The target is a DUF1858 domain-containing protein from Aquificaceae.

Target sequence: MAAVMRFSEDMPLTTLLEIAPECEEILMNYGLKKIKEDGVYEIVVPRLTIKGFITLMNLKEEQKEELVSKLEEIYNKKLSGG

Starting nanobody, numbered sequentially along its chain: QVQLQESGGGLVQAGGSLRLSCAASGSTDSINMMGWYRQAPGKEREFVAGIIWDGTTFYADSVKGRFTISRDNDTVYLQMNSLKPEDTAVYYCAALARAPGTPYELKTYWGQGTQVTVSS

Every structure and outcome here is computed, and none comes from a measurement.

## Design 1: W53R

What happens when W53R puts arginine in place of tryptophan in the nanobody's CDR2?

Prediction: The modelled interface improves, and this design becomes the current lead. W53 has no stable contact, while R53 brushes target T55 and N58. A flexible, polar side chain may suit this polar edge, although such light contact is thin evidence.

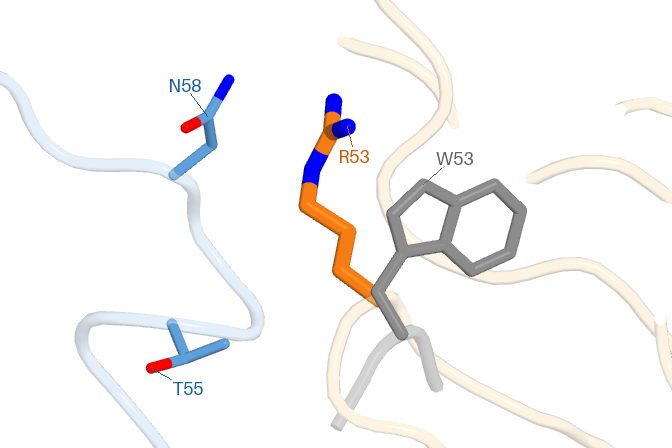
W53R beside target T55 and N58, with the old side chain gray, the new one orange and target residues blue. Here and below, any dashes link polar atoms that lie close in one sampled model; some don't hold up in repeat predictions, and the text doesn't count them.

## Design 2: D54N

Does removing the neighbouring CDR2 charge with D54N matter?

Prediction: Predicted affinity is about the same, so the current lead stays. Aspartate and the similarly shaped asparagine both rest against target T55, suggesting that this contact does not need a charge.

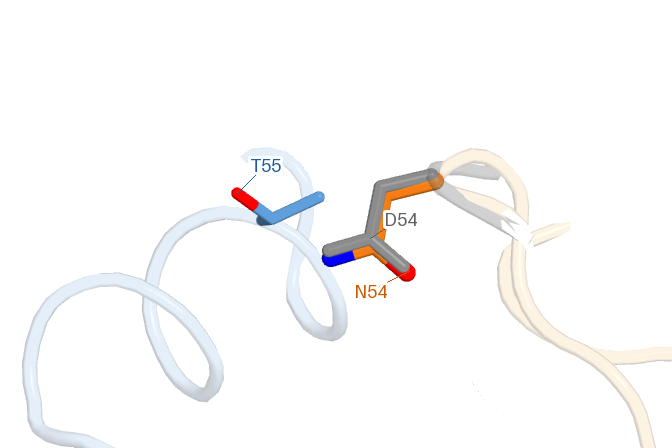
D54N beside target T55.

## Design 3: Y59H

How does a smaller ring at the end of CDR2, Y59H, fare?

Prediction: It gives a poorer predicted binder. Either ring only grazes target I43, but binder K64 now lies near target R47. Repulsion between these positive charges may explain the loss.

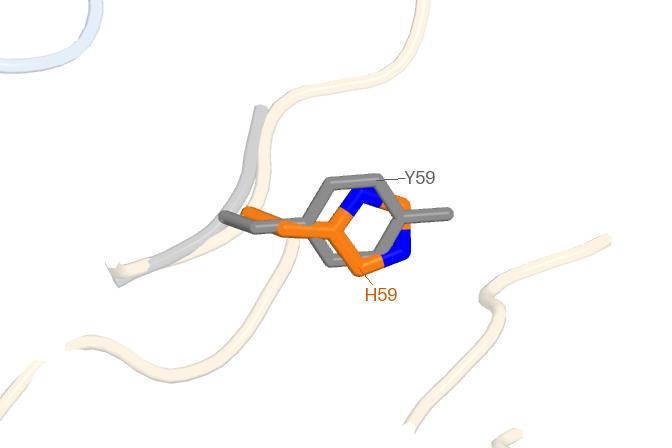
Y59H, with no target residue close enough to be drawn.

## Design 4: L96R

What follows when L96R brings a charge into CDR3?

Prediction: The design is predicted to bind much more weakly. L96 lies against target K34, whereas R96 cannot be placed reliably. Lysine offers a hydrocarbon stem that suits leucine, but its positive tip probably repels arginine.

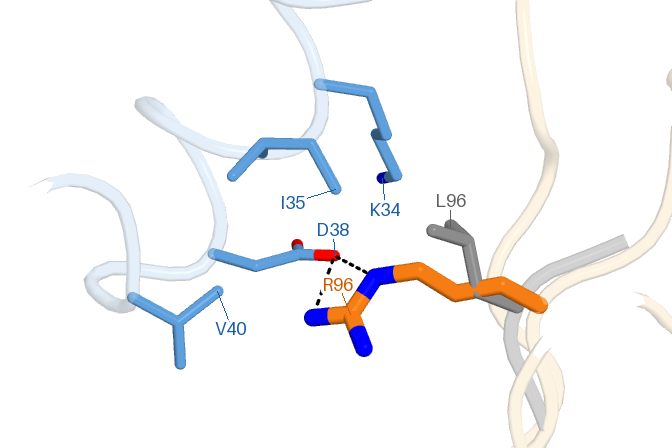
L96R with target K34, I35, D38 and V40.

## Design 5: D54M and R98P

What comes of pairing D54M in CDR2 with R98P in CDR3?

Prediction: The modelled interface deteriorates sharply. M54 keeps the contact with target T55, while P98 loses arginine's light touch on target M57 and N58. Binder T108 gains a hydrogen bond to target K34, but binder N32 loses its bond to the target M57 backbone, and binder Y104 loses contact with target Y30 and its bond to E66. Proline may distort CDR3, though neither mutation is tested alone.

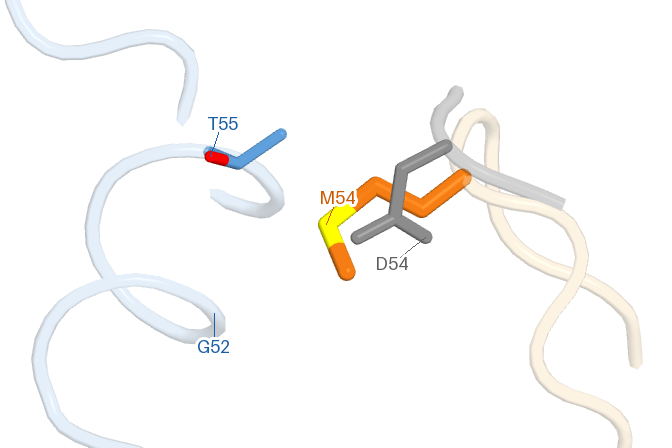
D54M with target G52 and T55.

## Design 6: D54Y and F58Y

How does CDR2 respond to two tyrosines, D54Y and F58Y?

Prediction: Predicted affinity is far lower. Y54 still meets target T55. F58 lies across target I43, V44, R47 and L48, of which Y58 retains only V44 and R47. Binder Y37 and T108 gain contacts with target D38, but binder N32 loses its hydrogen bond to the target L56 backbone, and binder L106 leaves target M57. This pair alone cannot show which mutation is responsible.

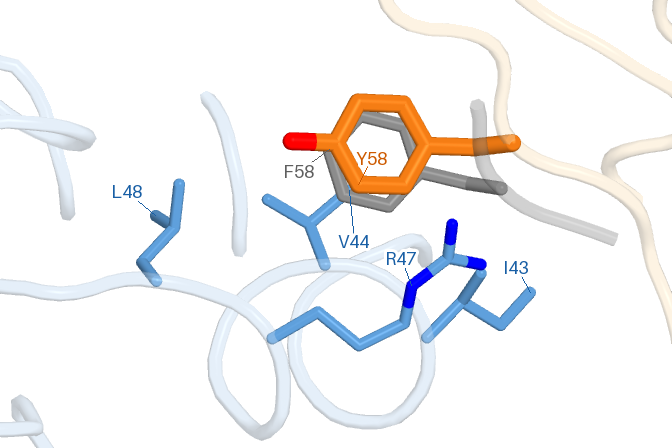
F58Y with target I43, V44, R47 and L48.

## Design 7: A99V

Does the added bulk of A99V in CDR3 change anything?

Prediction: The mutation is expected to enhance affinity, and it joins W53R in the current lead. Neither residue steadily touches the target, but binder Y104 gains contact with target L59. The branched valine may act indirectly, by shaping the loop.

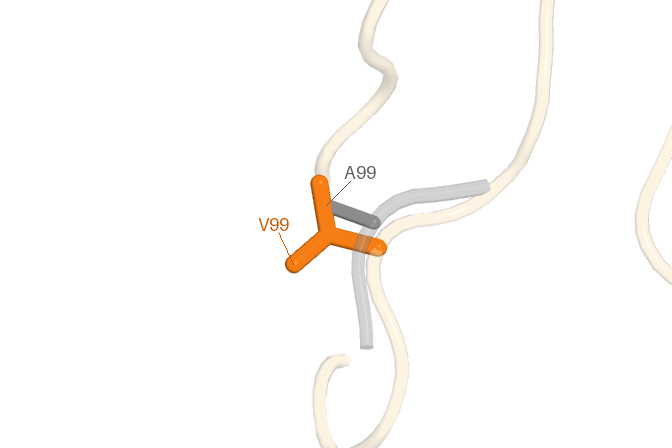
A99V, with no target residue near enough to be shown.

## Design 8: N32T

What does the branched side chain of N32T do in CDR1?

Prediction: This design is predicted to bind more weakly. N32 hydrogen-bonds to the backbone of target L56 and M57. T32 touches both residues but bonds only to L56, perhaps because its hydroxyl has less reach than an amide. Binder Y104 also parts from target L59.

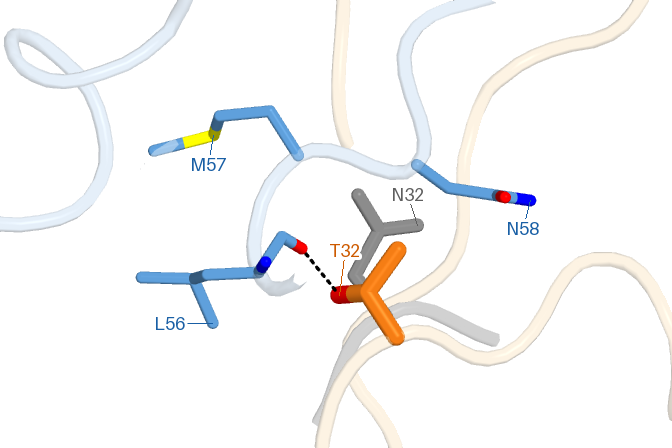
N32T with target L56, M57 and N58.

## Design 9: F58Y

What does F58Y in CDR2 do on its own?

Prediction: It makes a far poorer predicted binder. The ring again loses target I43 and L48, and binder Y104 loses target L59. The added hydroxyl seems ill suited to this largely hydrophobic patch and could by itself account for design 6.

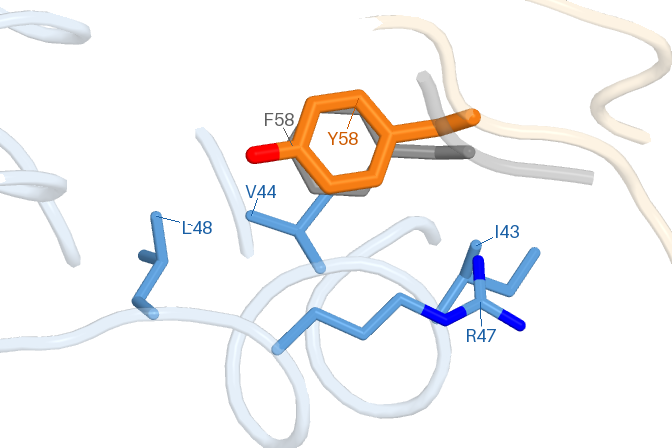
F58Y beside target I43, V44, R47 and L48.

## Design 10: F58M

How does a flexible hydrophobic side chain, F58M, compare in the same place?

Prediction: Predicted affinity is much lower. M58 also keeps target V44 and R47 while losing I43 and L48. Binder Y37 gains contact with target V40, but binder N32 loses its hold on target M57. Together, the substitutions suggest that this patch needs phenylalanine's shape as well as its nonpolar character.

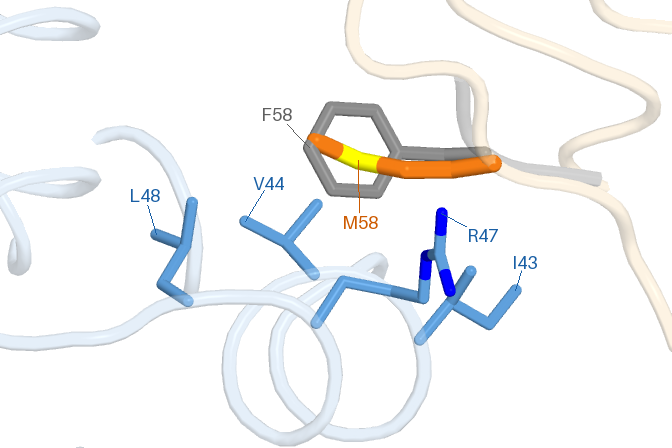
F58M with target I43, V44, R47 and L48.

## Design 11: R98I

What if R98I makes this CDR3 position hydrophobic?

Prediction: The mutation is expected to reduce affinity. In the current lead, R98 hydrogen-bonds to the backbone of target M57. Isoleucine's side chain cannot donate such a bond and only skims M57, so it may be a poor match for exposed backbone.

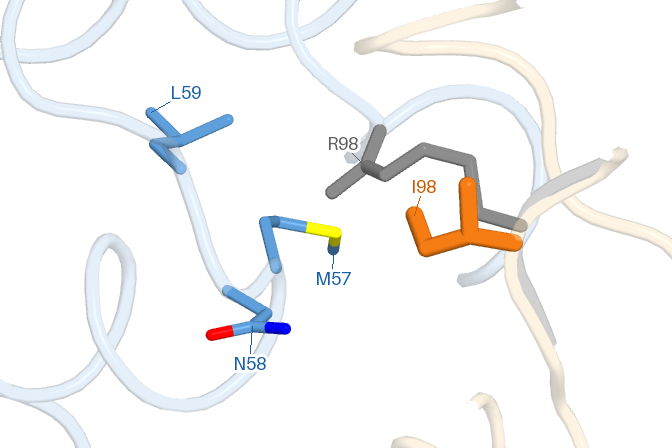
R98I with target M57, N58 and L59.

## Design 12: N32G and T108S

What results from trimming two side chains, with N32G in CDR1 and T108S in CDR3?

Prediction: The design is predicted to bind far more tightly, and both mutations enter the current lead. G32 gives up asparagine's hydrogen bonds and only brushes target T55, L56 and N58. However, the backbones of binder D29 and S30 now bond to target N58, and binder I52 meets target G52. Small, flexible glycine may let CDR1 settle against the target.

Meanwhile, binder position 108 switches its hydrogen bond from target D38 to K34, and binder Y104 loses target L59. This comparison alone cannot divide the credit.

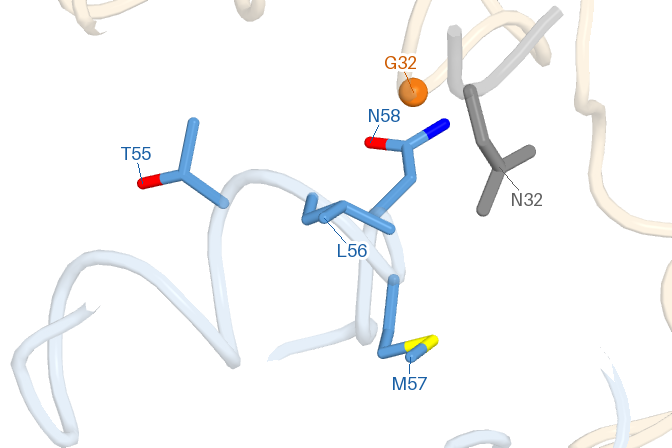
N32G with target T55, L56, M57 and N58.

## Design 13: G32R and L106R

How do two arginines fare, G32R in CDR1 and L106R in CDR3?

Prediction: The modelled interface deteriorates greatly. G32 sits lightly against the target and L106 nestles against target G31 and K34, but the placement of both arginines is uncertain. Crowding in CDR1 and repulsion from target K34 are plausible causes that cannot be separated here.

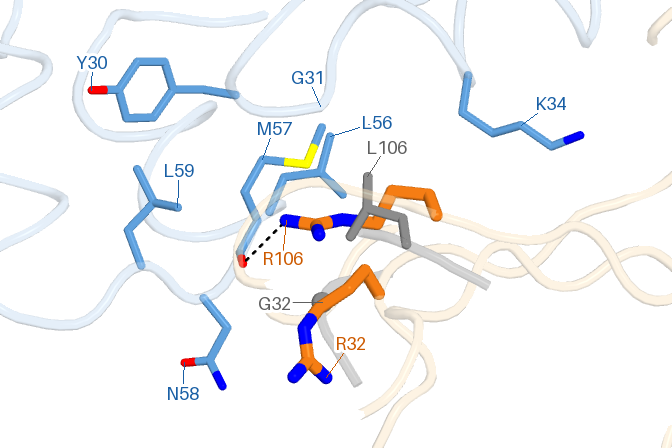
L106R and G32R with target Y30, G31, K34 and L56 through L59.

## Design 14: S108T

What happens when S108T restores the original CDR3 threonine?

Prediction: Predicted affinity is essentially unchanged, and the current lead keeps serine. Both residues carry a hydroxyl and hydrogen-bond to target K34. Since threonine serves as well, N32G appears to be the main source of the gain in design 12.

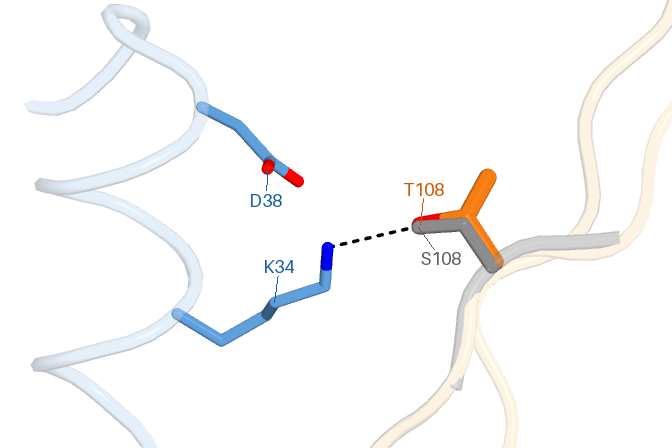
S108T with target K34 and D38.

## Design 15: S30Q

Does lengthening a CDR1 side chain with S30Q make a difference?

Prediction: It gives a comparable predicted binder and is not carried forward. The hydrogen bond to target N58 persists. It comes from the binder's backbone, which probably explains why the side chain matters little.

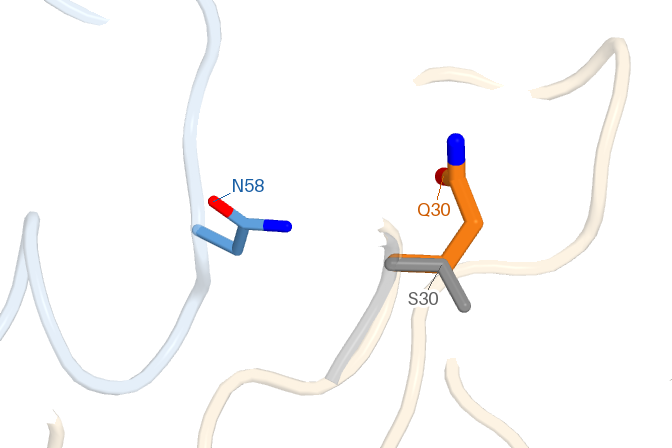
S30Q beside target N58.

## Design 16: S30T and R98Q

What about S30T in CDR1 together with R98Q in CDR3?

Prediction: The design is expected to bind about as tightly, so the current lead stands. T30 preserves the backbone bond to target N58. R98 bonds to the backbone of target Y30 and M57, whereas Q98 only grazes target M57 through K60 and Q63. Binder Y104 regains target L59, which may compensate. Glutamine may also suit this site better than isoleucine because it is polar, though the two are tested in different backgrounds.

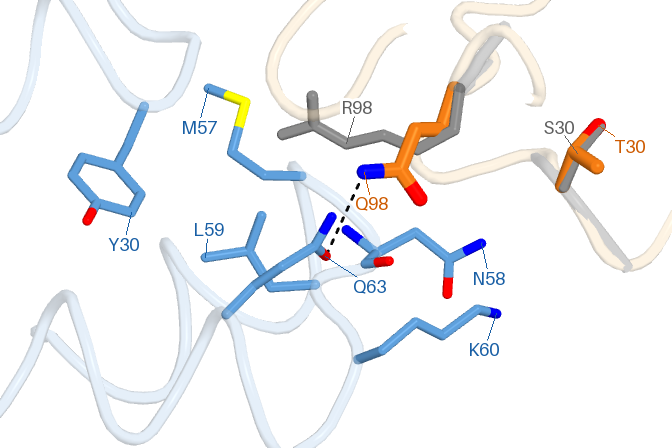
R98Q and S30T with target Y30, M57, N58, L59, K60 and Q63.

## Design 17: L96F

What does an aromatic ring, L96F, do at the base of CDR3?

Prediction: Predicted affinity is lower. Phenylalanine contacts target I35 instead of K34. Taken with L96R, this suggests that leucine fits against target K34 in a way these larger side chains do not.

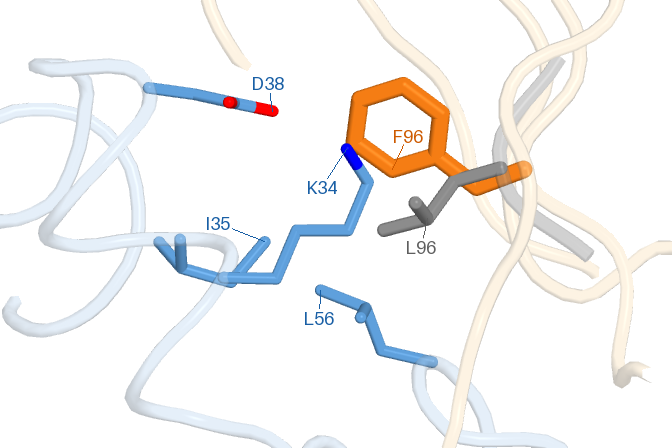
L96F with target K34, I35, D38 and L56.

## Design 18: L106I

Does moving a branch point with L106I in CDR3 matter?

Prediction: The modelled interface is about as good, and leucine stays. Isoleucine keeps target K34 while exchanging G31 for M57, apparently an even trade between similar hydrophobic side chains.

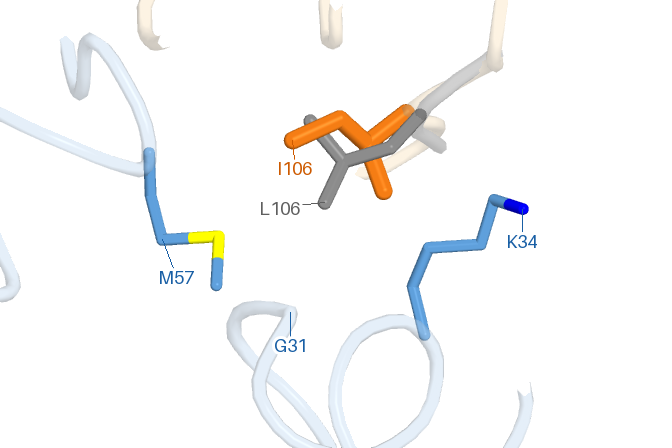
L106I with target G31, K34 and M57.

## The final design and what the target favors

Design 12 is the best overall. It carries N32G, W53R, A99V and T108S, and is a far better predicted binder than the start, with a confidently modelled interface.

Final sequence: QVQLQESGGGLVQAGGSLRLSCAASGSTDSIGMMGWYRQAPGKEREFVAGIIRDGTTFYADSVKGRFTISRDNDTVYLQMNSLKPEDTAVYYCAALARVPGTPYELKSYWGQGTQVTVSS

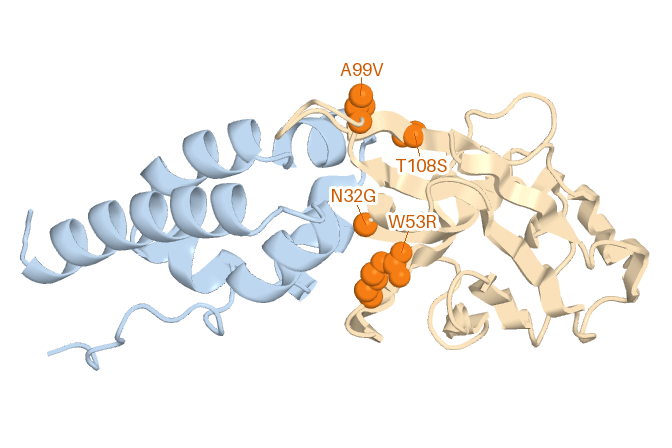
The final complex, with the target pale blue, the binder pale orange and side chains that differ from the start as orange spheres.

The predictions favor a hydrophobic core: binder F58 across target I43, V44, R47 and L48, binder F47 on target V40 and I43, and binder M33 and I52 on target L56. Around target K34, they favor leucine at binder position 96, leucine or isoleucine at 106, and serine or threonine at 108. Binder Y104 lies against target Y30 and Q63 and hydrogen-bonds to E66.

Near target N58, they favor glycine at binder position 32, with the CDR1 backbone supplying hydrogen bonds, along with arginine at 53 and a long polar side chain at 98. Valine at 99 appears to help indirectly, while binder positions 30 and 54 tolerate the polar swaps tried singly.

The predictions argue against tyrosine or methionine at binder position 58, arginine or phenylalanine at 96, threonine at 32, histidine at 59 and isoleucine at 98. Proline at 98 and arginine at 32 or 106 are also suspect, although that evidence comes only from paired mutations.